Substitutions in a minibinder against UPF0102 protein DBY00_08450

The target is the UPF0102 protein DBY00_08450 from Bacteroidota: MTIDEKKIISPSYALGIEGEDMAADYLSSSGYVILERRFRIHSIEIDIIASKGKELVFVEVKTRSSDFFASPESAVNVKKQKRMILAADYYVRERGIDAEIRFDIVSVVRNRDTEHISHIKNAFPPFV

The starting design is an 82-residue minibinder: MDKGKIDRVEELMKALGVDKELTEKVMKAMREGKINLAQLRWLKYQLRTQDFKDKAKAKEAVAIVGEFVKEERERAKAERAQ

Structure prediction before any mutation:
């Protein structure tokens, strides 16, 4: 039995992990095939890589406790966008994938009273 | 990538009503030789799936960008062989 003496990790880290599971389940139920979770290349991490038909989708998962203060959490900052673009380029080059590409955000709002998921398709153009 | 085709892509994107700032960023990346495979595939997807009024110009833009995708794929393949 794994004991809980390590429960001093921040609630936001734990919340982020659970949010990613919810996002993956949401995408799967929406017809996407989950190809990678927490894909890592050169210290860059992509939360979810998924496919549907001819589309290959690179997903950033944003987990929040409220919609009320969504502004900083509703967008992928430019530094993160640049890193996602490089990771996506690596992924398609190394795998020889012939697919169309999209960058999405899955926003997970979860608190005691509310759980909902928003899938923001084509969230940013990969030109920064 | 052929300079004439790059110029044609700019013409087509403008004629299709693609956002001016996006067009400028795309063209900068193409002309500076800094556009990567992921970016080209995203651009092809946008041109193919957006509901443009001028379907013929959209098809032409998709075809040219598709050529660039193929060229960049071959370049990446050659680099891996080294």
């Amino acid at each position: 039995m794994t004991i809980d003496e390590k429960k001093i990790i921040s609630p936001s880290y734990a919340l982020g992990i659970e949010g990613e599971d919810m996002a993956a389940d949401y995408l799967s139920s929406s017809g996407y095939v989950i190809l990678e979770r927490r894909f890592r290349i050169h210290s860059i991490e992509i939360d979810i890589i998924a496919s549907k038909g001819k589309e290959l989708v690179f997903v950033e998962v944003k987990t929040r406790s409220s919609d009320f203060f969504a502004s900083p959490e509703s967008a992928v900052n430019v530094k993160k966008q640049k890193r996602m673009i490089l990771a996506a380029d690596y992924y398609v080059r190394e795998r020889g994938i012939d697919a169309e590409i999209r960058f999405d955000i899955v926003s997970v709002v979860r608190n005691r009273d509310t759980e909902h998921i928003s899938h923001i398709k084509n969230a940013f153009p990969p030109f920064v | 990538m052929d300079k004439g085709k790059i110029d044609r892509v700019e013409e087509l994107m403008k004629a299709l009503g693609v956002d001016k700032e996006l067009t400028e960023k795309v063209m900068k990346a193409m002309r500076e030789g800094k556009i990567n495979l992921a970016q080209l595939r995203w651009l092809k997807y946008q041109l193919r799936t957006q509901d443009f009024k001028d379907k013929a110009k959209a098809k032409e833009a998709v075809a040219i960008v598709g050529e660039f995708v193929k060229e960049e794929r071959e370049r990446a393949k050659a680099e891996r062989a080294q």

All the structures and effects described here are computed predictions, not measurements.

With binder glutamine 39 changed to glutamate, predicted affinity falls sharply. Gln39, in helix 3, packs against target Ile85, Pro126 and Phe127 and hydrogen-bonds to the Pro126 backbone. Glutamate keeps the packing but loses that bond, probably because it has no amide hydrogen to donate. Binder Trp42 also loses its hydrogen bond to target Asn122.

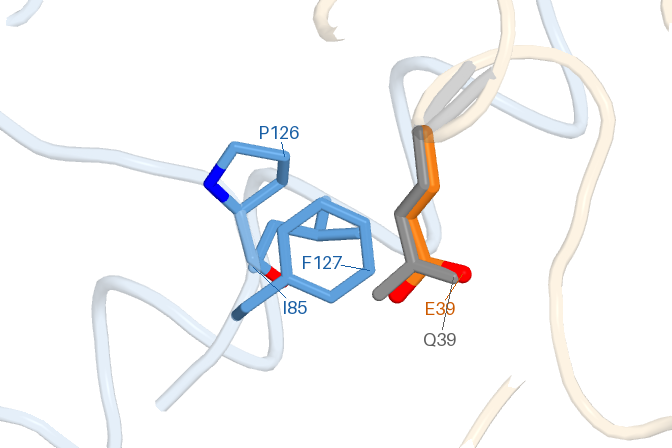
Glutamine 39 to glutamate beside target Ile85, Pro126 and Phe127, with the old side chain gray, the new one orange and target residues blue. The close-ups each come from a single predicted structure, whose polar contacts are dashed; the description keeps to bonds found in a majority of the models.

The mutant bearing glutamine 39 to tyrosine is predicted to bind less tightly than the baseline, still the starting design. The ring trades target Phe127 for Val128 and again misses the backbone bond. Binder Leu22, Val26 and Ala29 all lose touch with Phe127, suggesting that the bulk displaces the target's tail.

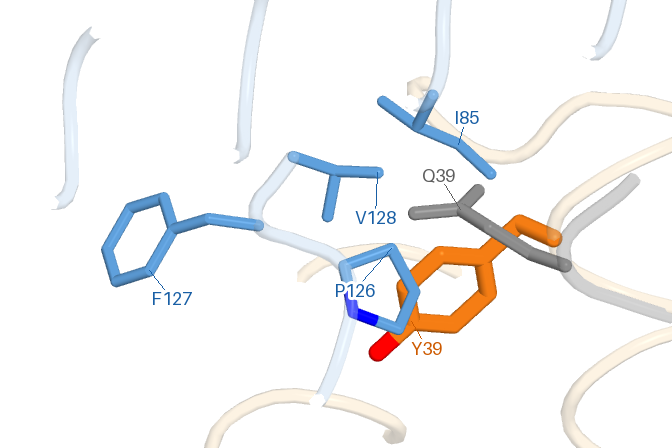
Glutamine 39 to tyrosine, with target Ile85, Pro126, Phe127 and Val128.

For binder lysine 25 to glutamate, the prediction is a large loss of affinity. Both side chains pack against target Phe127 from helix 2, although binder Glu72 stops packing on target Arg93. A negative charge may sit poorly beside the aromatic ring, but the contacts do not settle it.

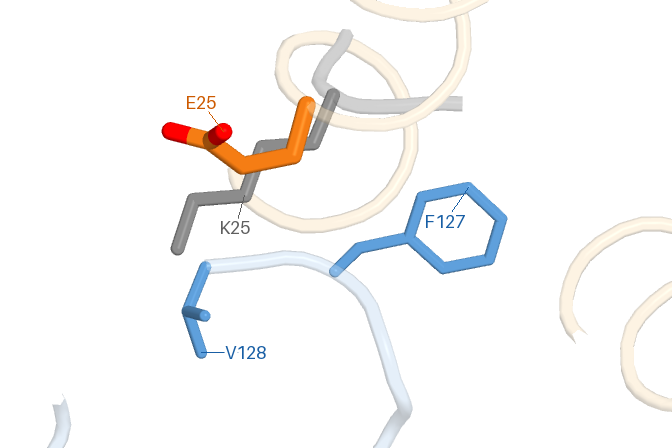
Lysine 25 to glutamate, with target Phe127 and Val128.

As I read the prediction, binder leucine 22 to methionine is a heavy loss for binding. This helix 2 position touches target Pro125 and Phe127 either way, so the contacts offer no explanation. Perhaps leucine's branched shape simply fits better.

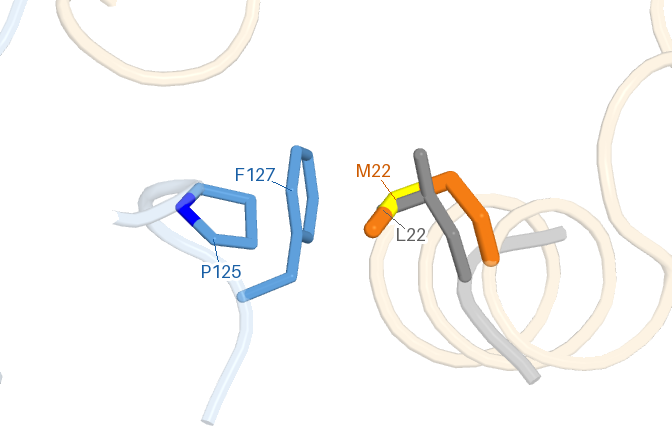
Leucine 22 to methionine, with target Pro125 and Phe127.

When glutamine 39 to valine goes into the baseline, modelled binding declines steeply. The mutant cannot be placed on the target with confidence, so its contacts are unknown. Valine is short and has no side-chain donor, which fits the idea that glutamine's bond to the target backbone matters.

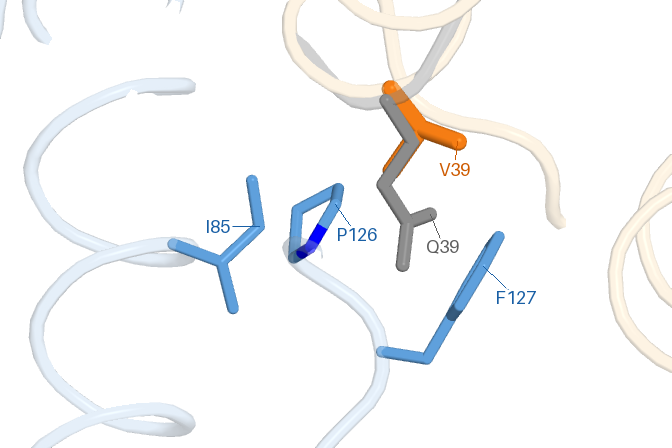
Glutamine 39 to valine, with target Ile85, Pro126 and Phe127.

With binder alanine 38 to serine and glutamate 72 to leucine together, affinity will probably drop a long way. Ser38, early in helix 3, keeps alanine's contacts with target Ala88 and Asp89 and adds a hydrogen bond to the Ile85 backbone. Leu72, in helix 4, gives up the packing and salt bridge with target Arg93. Either substitution could be responsible.

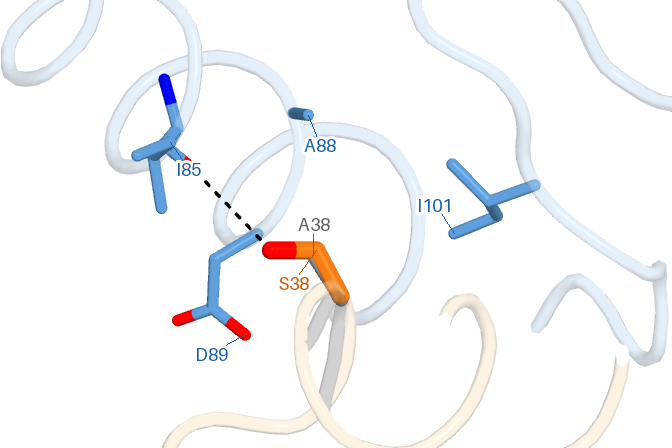
Alanine 38 to serine, with target Ile85, Ala88, Asp89 and Ile101.

The binder carrying alanine 29 to tyrosine is expected to engage the target more tightly than the baseline. Position 29, in helix 2, packs on target Phe127 before and after, but a ring presumably covers more of it than a methyl group can. This mutant becomes the baseline.

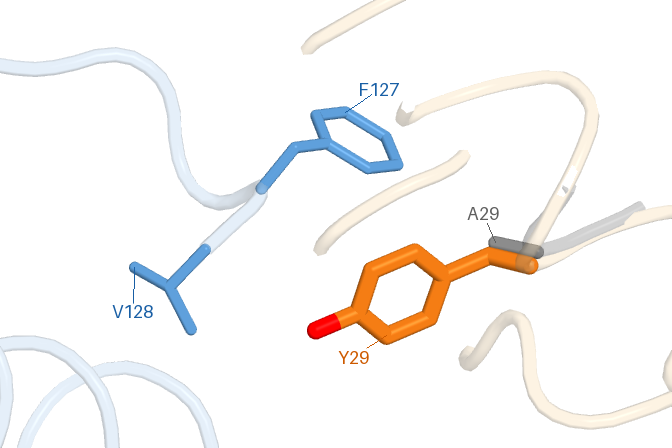
Alanine 29 to tyrosine, with target Phe127 and Val128.

For binder alanine 38 to leucine, the computed outcome is a large loss. Leucine reaches beyond target Ala88 and Asp89 to Ile101, Phe103 and Pro126, but its backbone bond to Asp89 goes. Neighboring binder Leu37 loses its own backbone bond to Asp89 and its packing on Val92 and Arg93. The larger side chain seems to pry the start of helix 3 off the target's helix.

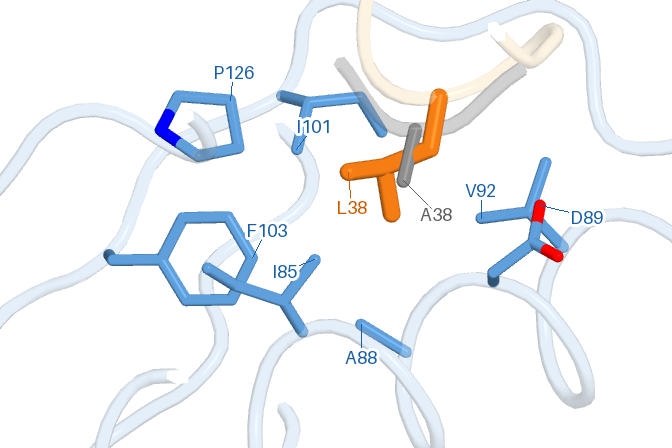
Alanine 38 to leucine, with target Ala88, Asp89, Ile101, Phe103 and Pro126.

To my eye, binder leucine 22 to tyrosine is a major predicted loss. The ring still meets target Pro125 and Phe127, and binder Trp42 picks up target Phe103, while binder Lys25 loses a contact it has in this baseline with target Val128. These shifts explain little, though, as with methionine, the site may need leucine's shape.

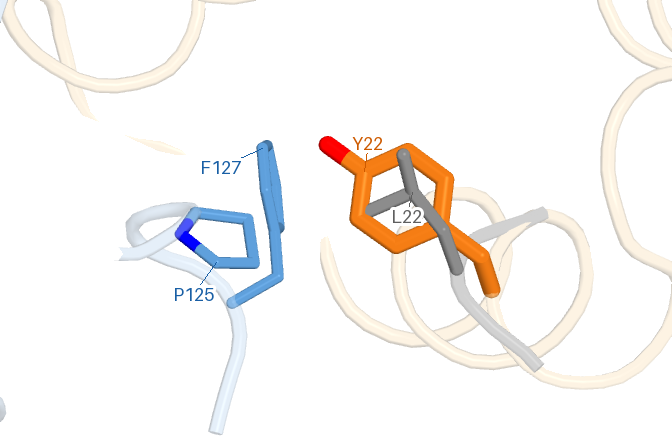
Leucine 22 to tyrosine, with target Pro125 and Phe127.

When binder tryptophan 42 is changed to isoleucine, predicted binding weakens greatly. From the middle of helix 3, tryptophan lies against target Pro125, Pro126 and Phe127 and hydrogen-bonds to Asn122. Isoleucine touches Ile101, Phe103 and Pro126 instead, offering neither a broad ring nor a donor. Binder Leu22 also loses target Pro125, and binder Tyr45 its bond to target Glu55, so the indole probably organizes its surroundings.

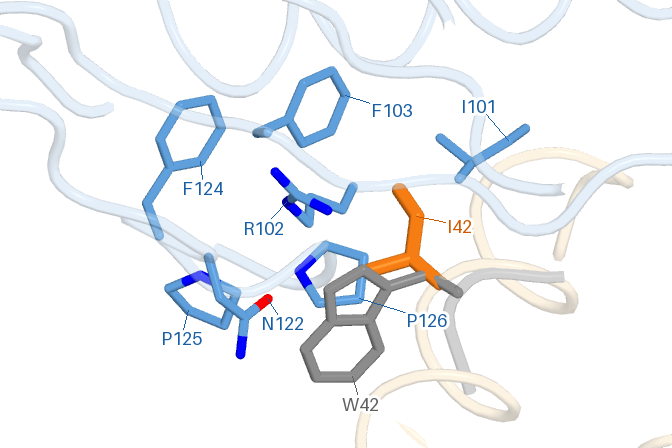
Tryptophan 42 to isoleucine, with target Ile101, Phe103, Asn122, Pro125 and Pro126.

In the case of binder lysine 25 to leucine, affinity will probably decrease markedly. Leucine keeps target Phe127 but not Val128, while binder Trp42 gains target Phe103. Since both an acidic and a hydrophobic replacement fare badly, I suspect lysine's length or positive charge suits the end of the target chain.

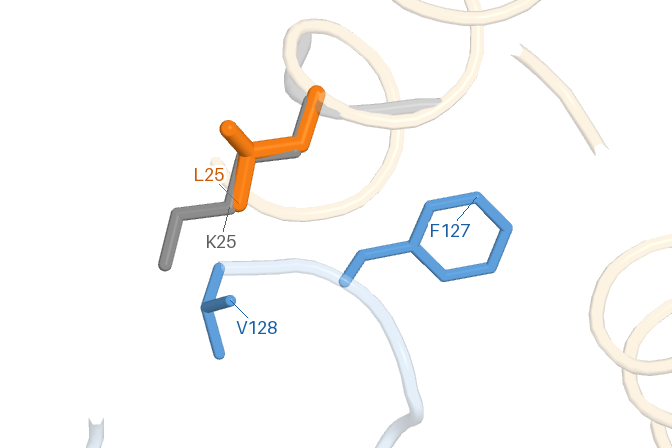
Lysine 25 to leucine, with target Phe127 and Val128.

The mutant bearing arginine 41 to alanine is predicted to bind more tightly than the baseline. In helix 3, the arginine forms a salt bridge with target Asp98, hydrogen-bonds to the backbones of Ile97 and Ala99, and packs on Ile101. Alanine keeps only Ile101. Binder Arg73, already paired with Asp98, now packs against it too, while binder Lys25 loses target Val128. The contacts do not readily explain the gain, though burying a second arginine near Asp98 may cost more than it returns. Ala41 is carried forward.

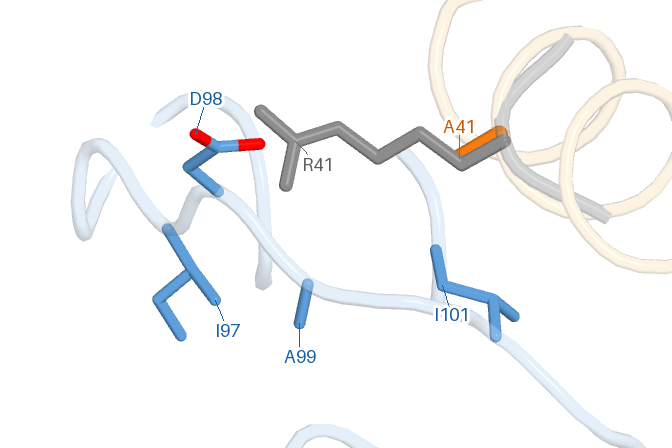
Arginine 41 to alanine, with target Ile97, Asp98, Ala99 and Ile101.

For binder isoleucine 35 to tryptophan, the prediction is reduced affinity. Ile35, in the loop before helix 3, packs against target Phe127, whereas tryptophan makes no consistent contact with the target. It is probably too large for that space.

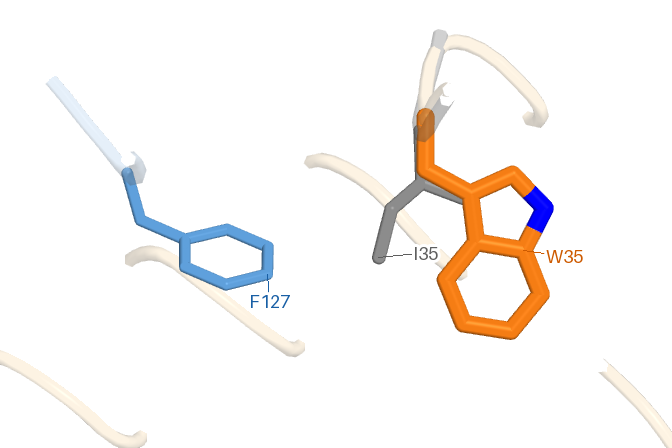
Isoleucine 35 to tryptophan, with target Phe127.

I read binder alanine 76 to arginine as a loss for predicted binding. Ala76, in helix 4, rests on target Arg93. Arginine keeps the contact but brings two positive charges together, and binder Glu72 loses its salt bridge to Arg93. Repulsion is the likely cause.

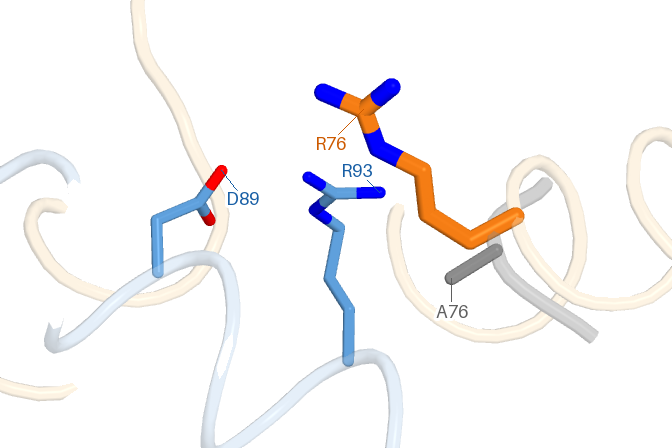
Alanine 76 to arginine, with target Asp89 and Arg93.

When alanine 41 to tryptophan and arginine 73 to lysine enter the baseline together, modelled binding holds about steady. Trp41 spreads from target Ile101 across Asp98, Ala99 and Glu100, while Lys73, in helix 4, preserves the packing and salt bridge with Asp98. Binder Trp42 loses its bond to target Asn122. There seems to be room at 41, though opposing effects could be cancelling. Neither substitution is kept.

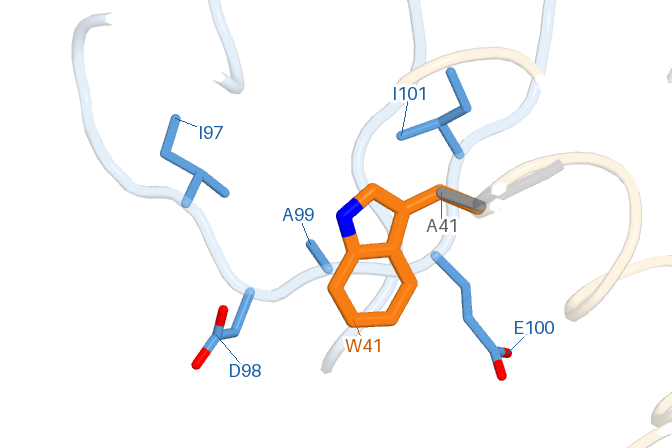
Alanine 41 to tryptophan, with target Ile97, Asp98, Ala99, Glu100 and Ile101.

With binder tyrosine 45 changed to tryptophan, affinity will probably stay about where it is. Tyr45, in helix 3, lies on target Glu100 and Arg102. Tryptophan adds packing on Glu55 and Asn122 and a hydrogen bond to Glu55, perhaps too exposed to be worth much. The baseline keeps tyrosine.

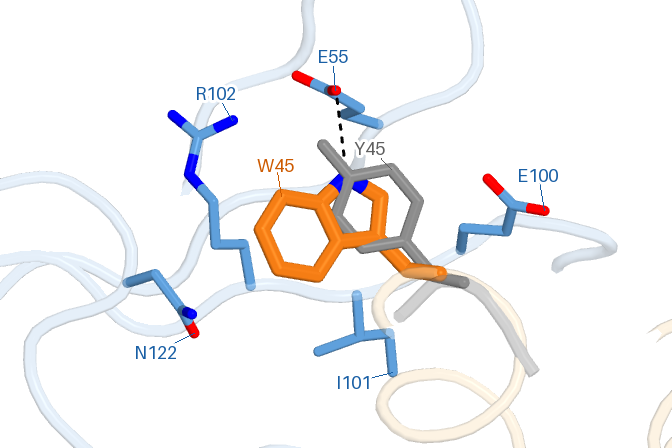
Tyrosine 45 to tryptophan, with target Glu55, Glu100, Arg102 and Asn122.

The binder carrying methionine 1 to proline and asparagine 36 to leucine is expected to engage the target more tightly than the baseline. Position 1 has no lasting target contact either way, and position 36, just before helix 3, packs on target Asp89 in both. Binder Tyr29 gains a hydrogen bond to the backbone of target Val128, and binder Trp42 gains packing on target Ile101. The interface may be seating better, but I cannot credit either substitution alone. Both join the baseline.

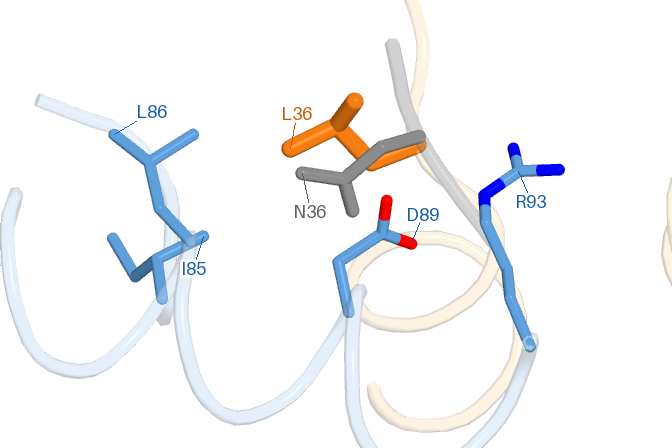
Asparagine 36 to leucine, with target Ile85, Leu86, Asp89 and Arg93.

For binder leucine 36 to isoleucine with glutamate 79 to glycine, the computed outcome is weaker binding. Ile36 still packs on target Asp89, Gly79 loses a marginal contact with target Arg93, and binder Trp42 loses its bond to target Asn122. Isoleucine's branching could strain the loop, or glycine could loosen helix 4, and the two cannot be separated here.

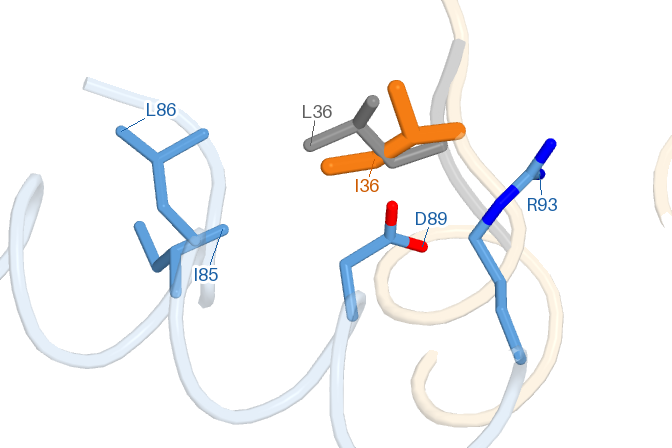
Leucine 36 to isoleucine, with target Ile85, Leu86, Asp89 and Arg93.

The best design overall carries Pro1, Tyr29, Leu36 and Ala41. It is predicted to bind far better than the starting design, with a confidently modelled interface: PDKGKIDRVEELMKALGVDKELTEKVMKYMREGKILLAQLAWLKYQLRTQDFKDKAKAKEAVAIVGEFVKEERERAKAERAQ

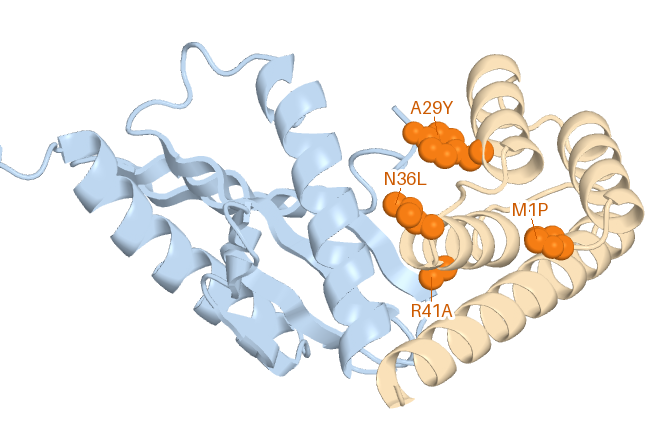
The final complex, with the target pale blue, the binder pale orange and side chains that differ from the start as orange spheres.

The predictions favor a binder that closely encloses the target's tail, Pro125 to Val128, and especially Phe127. That means leucine at 22, lysine at 25, tyrosine rather than alanine at 29 and isoleucine at 35, with Gln39 bonding to the target's Pro126 backbone and Trp42 supplying a broad ring and a bond to target Asn122. Even similar side chains at 22 or 39 are predicted to be costly.

Against the target's helix, they favor a small residue at 38, which lets the binder backbone at 37 and 38 reach Asp89. Leucine at 36 is supported only in combination. Helix 4 answers the target's charges, with Glu72 facing Arg93 and a basic residue at 73 facing Asp98. Position 41 does better with alanine than arginine, and either tyrosine or tryptophan serves at 45. The things to avoid are added bulk at 35, 38 and 39, and a positive charge at 76 beside target Arg93. Extra contacts alone do not promise better predicted binding.